# A nanobody against the UPF0102 protein DFP95_101502

A binder at this site on the UPF0102 protein DFP95_101502 faces mixed chemistry. A helix presents small nonpolar residues among charged and polar ones, and beside it lie an aromatic side chain and an acidic loop. Covering such a surface strips water from polar groups, which then need new partners. All structures and outcomes here are predictions from models, untested by experiment.

Target sequence: MGEDSSYRLSPSPASAKNSRAAVGKAGEEVAAAHLLQSGYSVEARNWRCRSGEIDLIALDGTTLVVVEVRSRTNPTRFGTAVEAVTPRKCRQVRELATIYLKQRGNAPRSIRFDVVAVTFRDDGSVMEIKHIEGAF

Starting nanobody sequence: QVQLVESGGGLVRTGGSLRLSCAASGSISGYTIFKWYRQAPGLQREWIATIFRSGFIMYASSVEGRFTGSRENEETVYLYLNNLEPEDTAVYYCEVLTVYNLPSYWGQGTQVTVSS

The two are predicted to dock like this:
């Protein structure tokens, strides 16, 4: 009678722990959704070249916006500047943006570098999204 | 207006398996996240899993390795319950929400009963 244990269900995917990589991927998804909801268009996600990767590239009107995504689970008591990007990372992202622009072919009217910091609760819900325009 | 319907619950023996479904009807604008919860009699509702649009899933430690979520499309998610134990007996609920703190939507729940 009914839908009990008579069926062998599909095998589990790799047991997803809340690893740093998994949280990072979720954060990029949330950041992209945030940008779209805010009226941006998303031009590229996880754009890669030999020199590295840009998390998101978006358009805010005629402004090309290069976005670095930062993600964490739980509010951290340590390192409250999670949205800050080191000078070295800033230089790296700016260099990657130059390579992207050469491949794009069309110069945007302006370019901006943003940070989107996403904080998750332990249950995967979004606790906070901090979008810092012109962060670097 | 969104309505969620959970299904697939039932009576199963220890060690058995079930597949729960959650189907949303109606229109949900924006990015959606599905979450599974359960609530045993007299206990607080317990979070089980969060399923993102891409199919990435976060699990509660209590069910990691035994339960598997999946997302078929924008409107339907599943929860596969394997190696069930009597402690898994609960009403299982699905919630859909956006990434903002906007009203979320819940289903009526589906009963899972695991007998020894």
């Amino acid at each position: 009678m009914g839908e009990d244990s008579s069926y062998r269900l599909s095998p589990s995917p790799a047991s997803a722990k809340n690893s740093r990589a998994a949280v990072g991927k979720a954060g990029e998804e949330v950041a992209a959704a945030h940008l779209l909801q805010s009226g941006y268009s998303v031009e590229a996600r996880n754009w890669r070249c030999r020199s590295g990767e840009i998390d998101l590239i978006a358009l805010d009107g005629t402004t090309l916006v290069v976005v670095e995504v930062r993600s964490r689970t739980n509010p951290t008591r340590f390192g409250t500047a999670v949205e800050a990007v080191t000078p070295r990372k800033c230089r790296q992202v700016r260099e990657l943006a130059t390579i992207y622009l050469k491949q794009r072919g069309n110069a945007p009217r302006s370019i901006r570098f943003d940070v989107v910091a996403v904080t998750f609760r332990d249950d995967g819900s979004v606790m906070e999204i901090k979008h810092i325009e012109g962060a670097f | 207006q969104v309505q969620l319907v959970e299904s697939g619950g039932g009576l199963v023996r220890t060690g058995g398996s079930l597949r729960l479904s959650c189907a949303a009807s109606g229109s949900i604008s924006g990015y959606t996240i599905f979450k599974w919860y359960r609530q045993a009699p007299g206990l607080q509702r317990e979070w089980i899993a969060t399923i993102f649009r891409s199919g990435f899933i976060m699990y509660a430690s209590s069910v990691e390795g035994r339960f598997t979520g999946s997302r078929e499309n924008e409107e339907t998610v599943y929860l596969y319950l394997n190696n069930l134990e009597p402690e898994d007996t609960a009403v299982y609920y699905c919630e859909v929400l956006t990434v903002y703190n906007l009203p979320s939507y819940w289903g009526q729940g589906t009963q899972v009963t695991v007998s020894s």

Numbering runs sequentially along each chain and follows no antibody scheme. Each mutant was built on and compared with the template, the best design up to that point.

## The acidic loop and the helix beside it

The first mutant was K35R/F52W. In the binder's CDR1, K35 formed a salt bridge with target D123, while F52 in CDR2 lay against target A26 and F120. This variant was predicted to bind far less avidly than the template, and it had no reliable pose. Both replacements preserved chemical character but added bulk, so crowding at either position was a plausible cause.

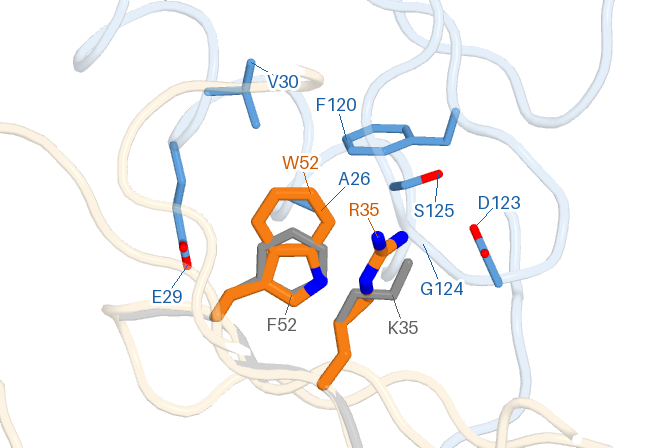
K35R/F52W is overlaid on the earlier pose near target A26, F120 and D123, with old side chains gray, new ones orange and target residues blue. Throughout, dashed lines are the polar contacts of just the one model drawn; a bond that most other predictions lack is treated as absent in the text.

F56V changed a CDR2 ring that rested on A22 and A26 of the target helix. With this mutation, predicted affinity increased, and the mutant became the template. Valine touched target A22 and K25, and the pose shifted so that binder M58 traded target G124 for F120. The smaller side chain may have let CDR2 settle more comfortably against the helix.

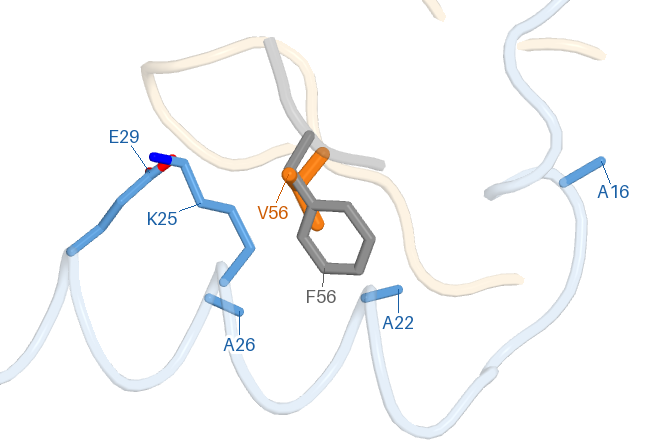
F56V is shown with target A22, K25 and A26.

S54D/V56F/M58N/V99P altered CDR2 and CDR3. Binder S54 hydrogen-bonded to target E29, V56 touched A22 and K25, M58 contacted N18, V23 and F120, and V99 met V30 and A33. Introducing these mutations was expected to lower binding sharply, and no dependable pose emerged. Aspartate could have repelled E29, asparagine offered little nonpolar surface, and proline constrained the backbone, but their effects could not be separated.

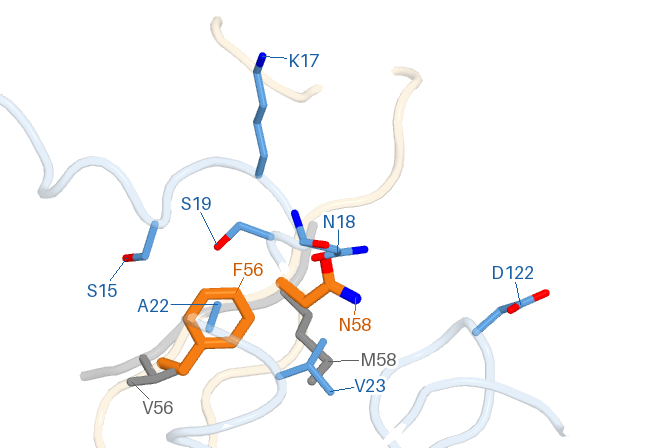
M58N and V56F are overlaid on the earlier pose near target N18, A22 and V23.

## CDR3 and CDR2 along the helix

Y100V replaced a CDR3 tyrosine that hydrogen-bonded to target H34 and leaned on Q37 and I129. The variant was predicted to bind less avidly than the template. In a shifted pose, valine touched only target V126, and binder V99 lost A33. Valine apparently lacked both the reach and the hydroxyl needed here.

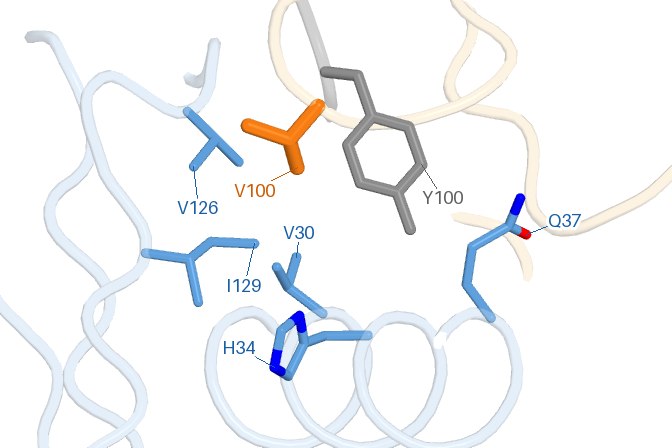
Y100V is shown with target H34, Q37, V126 and I129.

Next came V56F/I57T/M58K/V99L. Binder V56 sat on target A22 and K25, I57 grazed K17 and N18, M58 covered N18, V23 and F120, and V99 touched V30 and A33. Modelled affinity fell steeply. As the pose moved, L99 added target H34, Q37 and I129, but F56 held only A22 and T57 made no lasting contact. K58 turned to target D122, hydrogen-bonding to its backbone. Leaving V23 and F120, along with restoring the ring at 56, may have outweighed any benefit from leucine.

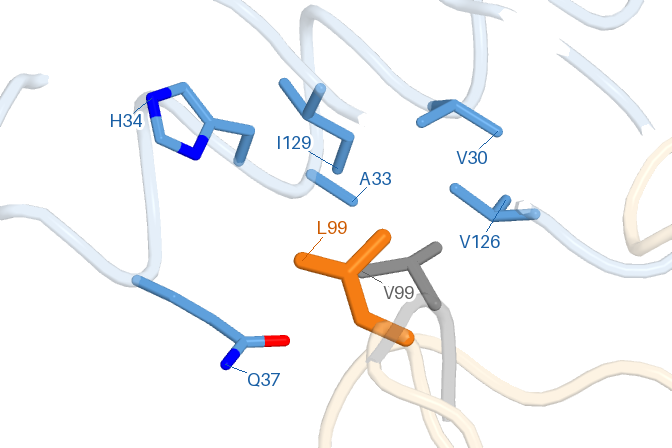
V99L is shown with target V30, A33, H34, Q37 and I129.

R53Y/M58L/Y59L/N101R involved binder R53, which skimmed target E29, and M58, still on N18, V23 and F120. Binder Y59 made a backbone hydrogen bond with target N18, and N101 bonded to the backbone of V126. These mutations were predicted to weaken binding greatly. The pose shifted, both hydrogen bonds disappeared, and Y53 and L58 merely brushed target E29 and G124, respectively. The combined losses probably explained the result.

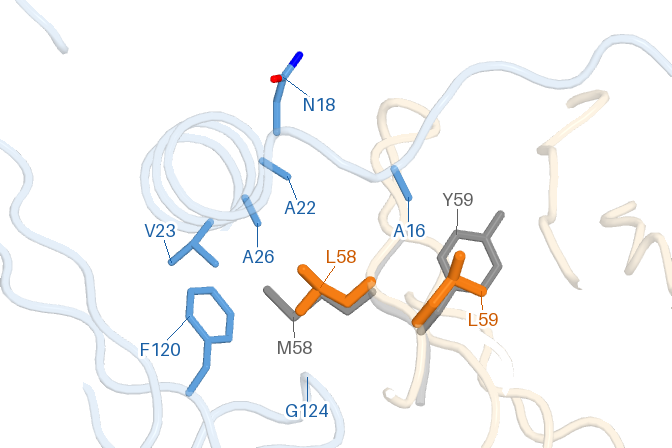
M58L and Y59L are shown with target N18, V23, F120 and G124.

## CDR1 and its CDR2 neighbors

K35V removed the binder lysine paired with target D123. This variant was expected to bind less tightly than the template. Valine scarcely reached D123, and nothing else changed in the contacts, which pointed to the lost salt bridge as the cause.

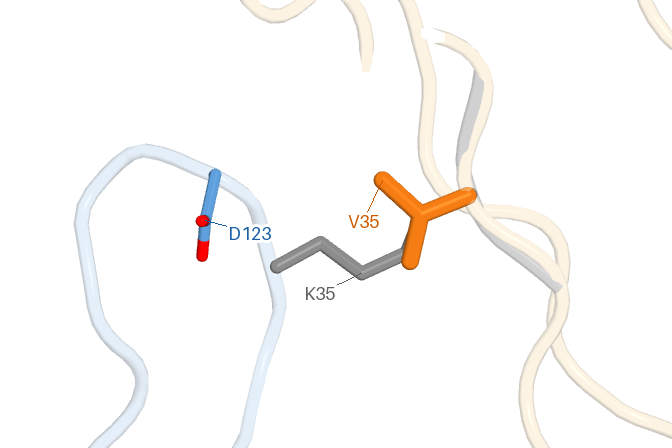
K35V is shown beside target D123, with the old binder overlaid on the new pose.

Y31H/F52H exchanged two binder rings. Y31 hydrogen-bonded to target E29 and lay against E29 and A33, while F52 covered A26 and F120. Computed affinity dropped substantially. In the altered pose, H31 touched target A33 and L36 but lost E29. H52 kept its predecessor's partners and gained a hydrogen bond to the G124 backbone, while binder M58 lost F120. The new bond may have been poor compensation for losing the one to E29 and placing a polar ring on a nonpolar patch.

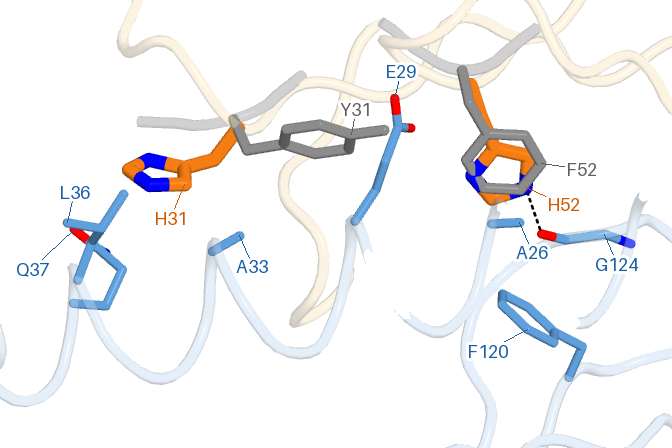
Y31H/F52H is shown with target A26, E29, A33, L36, F120 and G124.

M58W enlarged the binder residue contacting target N18, V23 and F120. Introducing it was predicted to leave binding essentially intact, so the template was retained. Tryptophan kept those partners and added target T73, D122 and G124 as the pose adjusted. There was evidently room for a ring, but the broader contact did not explain the unchanged outcome.

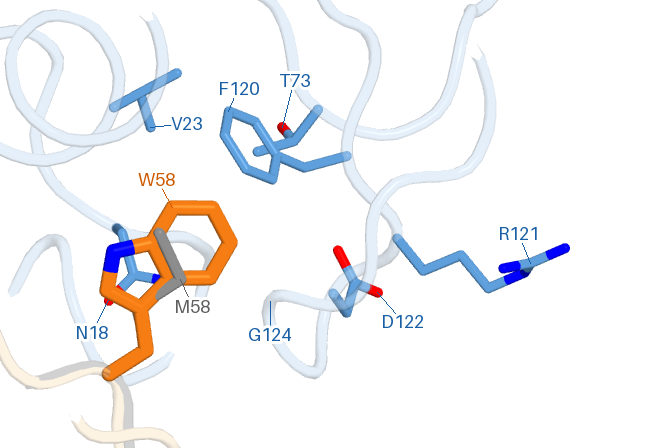
M58W is shown with target V23, T73, F120 and D122, with the old binder overlaid on the new pose.

Y31N/I57R changed the binder tyrosine on target E29 and A33, together with the isoleucine grazing K17 and N18. The variant was predicted to bind much more weakly than the template and could not be placed with confidence. Asparagine may have been too short to replace tyrosine, or arginine unwelcome near the positive K17.

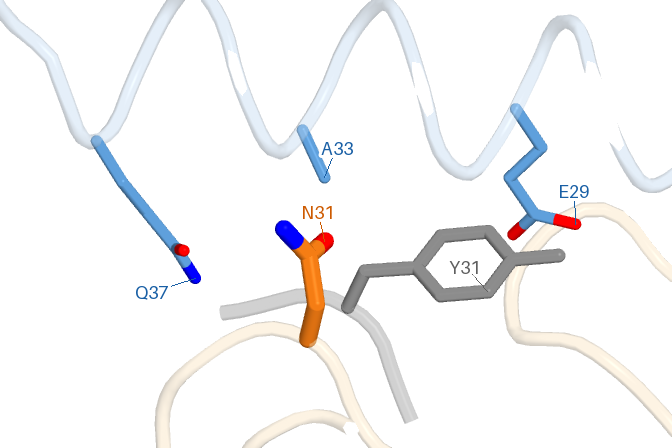
Y31N is shown with target E29, A33 and Q37.

I57L made a gentler change to that same binder residue at the fringe of target K17 and N18. Predicted affinity stayed about level, and the mutation was not kept. Leucine lightly touched target N18 and A22, and a pose shift cost binder S54 its backbone hydrogen bond to E29. A peripheral position plausibly had little preference between two similar side chains.

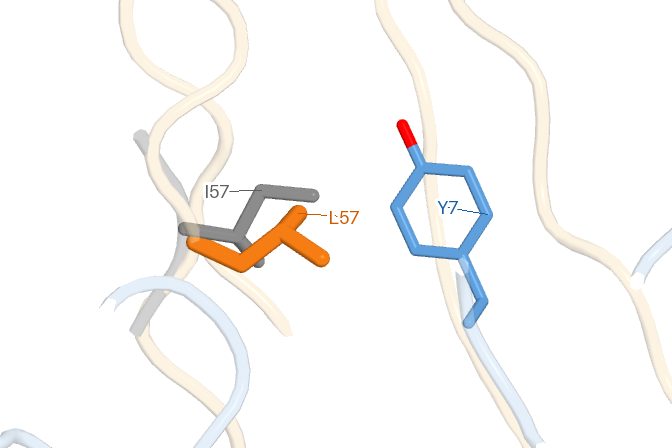
I57L is shown with target Y7.

Y31L/T50V removed two binder hydroxyls. Y31 bonded to target E29, while T50 in CDR2 bonded to the D123 backbone and touched G124. The pair was expected to reduce binding. The pose moved, L31 had no stable contact, and V50 retained only G124. Binder S54 also lost its backbone bond to E29. Valine is nearly threonine's shape, so lost hydrogen bonding seemed a likely contributor, although neither mutation was tried alone.

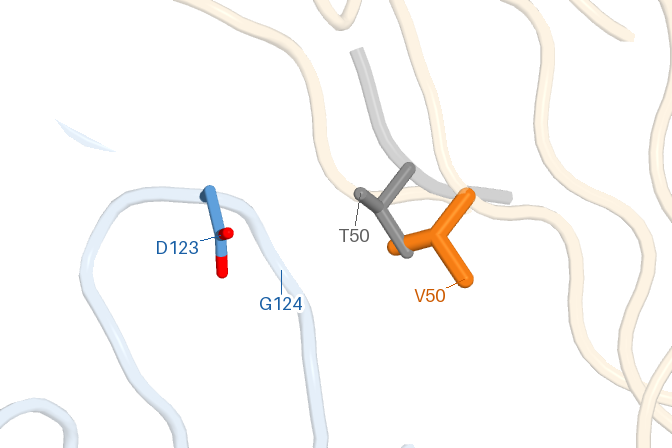
T50V is shown with target D123 and G124.

## The helix from E29 to Q37

R53L/V99L changed binder R53, barely in contact with target E29, and V99, which rested on V30 and A33. This variant was predicted to bind more avidly and became the template. L53 made a backbone hydrogen bond with E29, while L99 extended to target H34, Q37 and I129. Binder F52 gained V30, though V56 lost K25. Leucine's reach at 99 may have helped, but it had made the same contacts in the unfavorable V56F/I57T/M58K/V99L mutant, so the credit belonged to the pair.

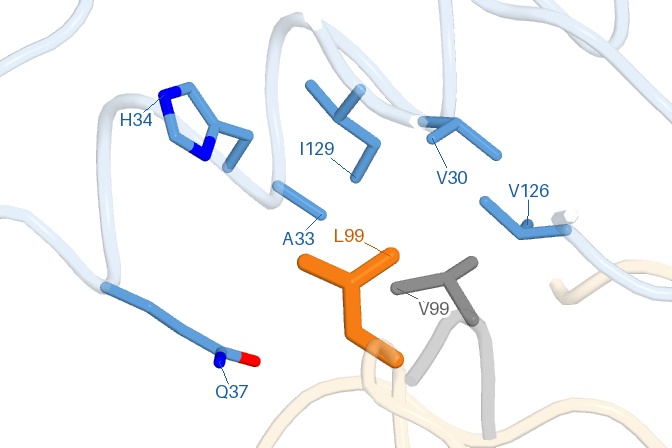
V99L is shown with target V30, A33, H34, Q37 and I129.

T32N altered a CDR1 residue with no persistent target contact. Modelled affinity stayed roughly put, and the template stood. Asparagine likewise stayed clear of the target, probably explaining the tolerance despite some reshuffling of nearby contacts.

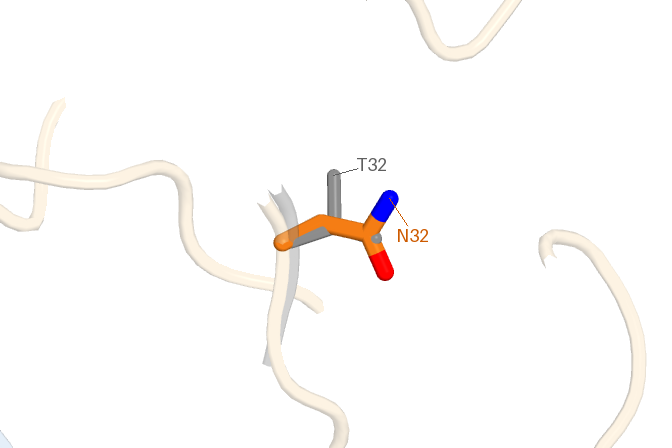
T32N is shown with the old binder overlaid on the new pose and no target residue close enough to draw.

Y100V was then made in the current template, where the binder tyrosine hydrogen-bonded to target H34 and touched I129. Introducing it was again predicted to lower binding. This time valine made no sustained target contact. The same result in two backgrounds supported a role for tyrosine's long, polar-tipped ring.

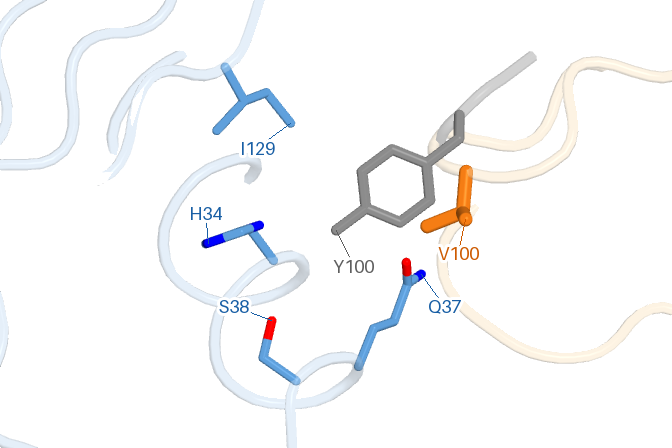
Y100V is shown with target H34, Q37 and I129.

## The patch around V23 and F120

In I33V/I57T/M58F/Y59N, binder I33 in CDR1 had grazed target V126, and I57 had grazed N18 and A22. Binder M58 lay on target V23, F120 and G124, and Y59 made a backbone hydrogen bond with N18. The variant was expected to bind more tightly and became the template. In a shifted pose, F58 spanned target N18, A22, V23, A26, F120 and G124. Binder V33, T57 and N59 made faint contacts or none, and L99 lost V30 and I129. Phenylalanine's fit was the likeliest explanation, although it was never isolated and tryptophan had brought no gain.

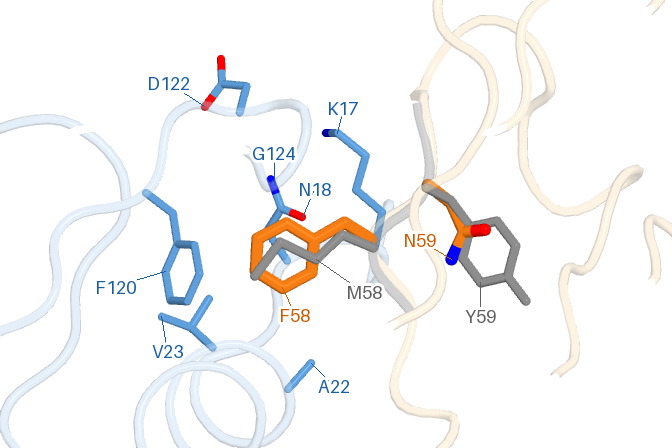
M58F and Y59N are shown with target N18, A22, V23, F120 and G124.

F58H/L99Q replaced that binder phenylalanine, spread across the V23 and F120 patch, and the leucine against target A33, H34 and Q37. Predicted affinity decreased drastically, and no credible pose remained. Both replacements were polar, so the cost of removing their surrounding water may have undermined packing at either position.

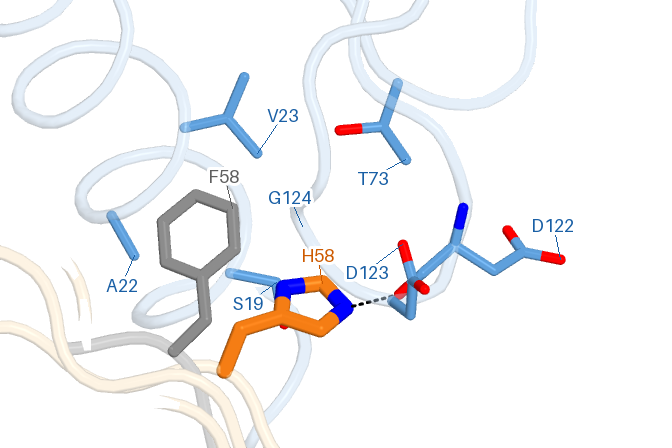
F58H is shown with target A22, V23, D122 and G124.

## What this target wants from a binder

The best design carried I33V/R53L/F56V/I57T/M58F/Y59N/V99L. It was predicted to bind far better than the starting nanobody, with a confidently modelled interface.

Final nanobody sequence: QVQLVESGGGLVRTGGSLRLSCAASGSISGYTVFKWYRQAPGLQREWIATIFLSGVTFNASSVEGRFTGSRENEETVYLYLNNLEPEDTAVYYCEVLTLYNLPSYWGQGTQVTVSS

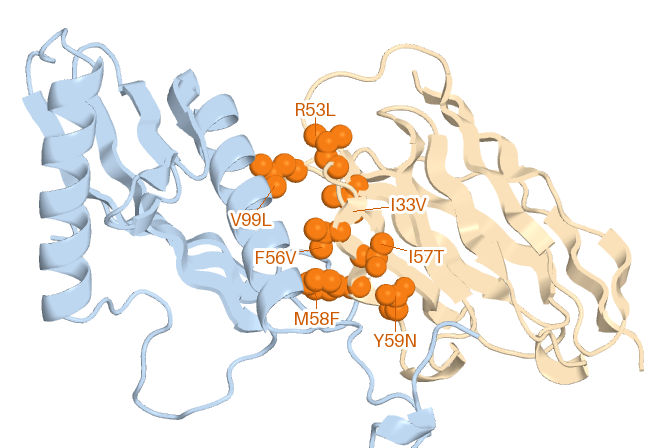
The final complex is shown with the target pale blue, the binder pale orange and side chains differing from the start as orange spheres.

The predictions favored nonpolar packing flanked by specific polar partners. Binder F52 and F58 covered the surface around target A26 and F120, compact V56 suited A22 and K25, and L99 lay along A33, H34 and Q37. At the acidic loop, binder K35 supplied a positive charge for target D123, while W47 and T50 hydrogen-bonded to its backbone. On the helix, binder Y31, S54 and the L53 backbone engaged target E29, and Y100 reached H34.

Single mutations gave the clearest guidance, favoring lysine at binder position 35, tyrosine at 100 and valine at 56, while 32 and 57 tolerated conservative changes. Combined mutations argued more tentatively against losing the hydroxyls at 31 and 50, placing an acid at 54, or putting polar side chains at 52, 58 and 99. Extra bulk or broader contact alone did not ensure better predicted binding.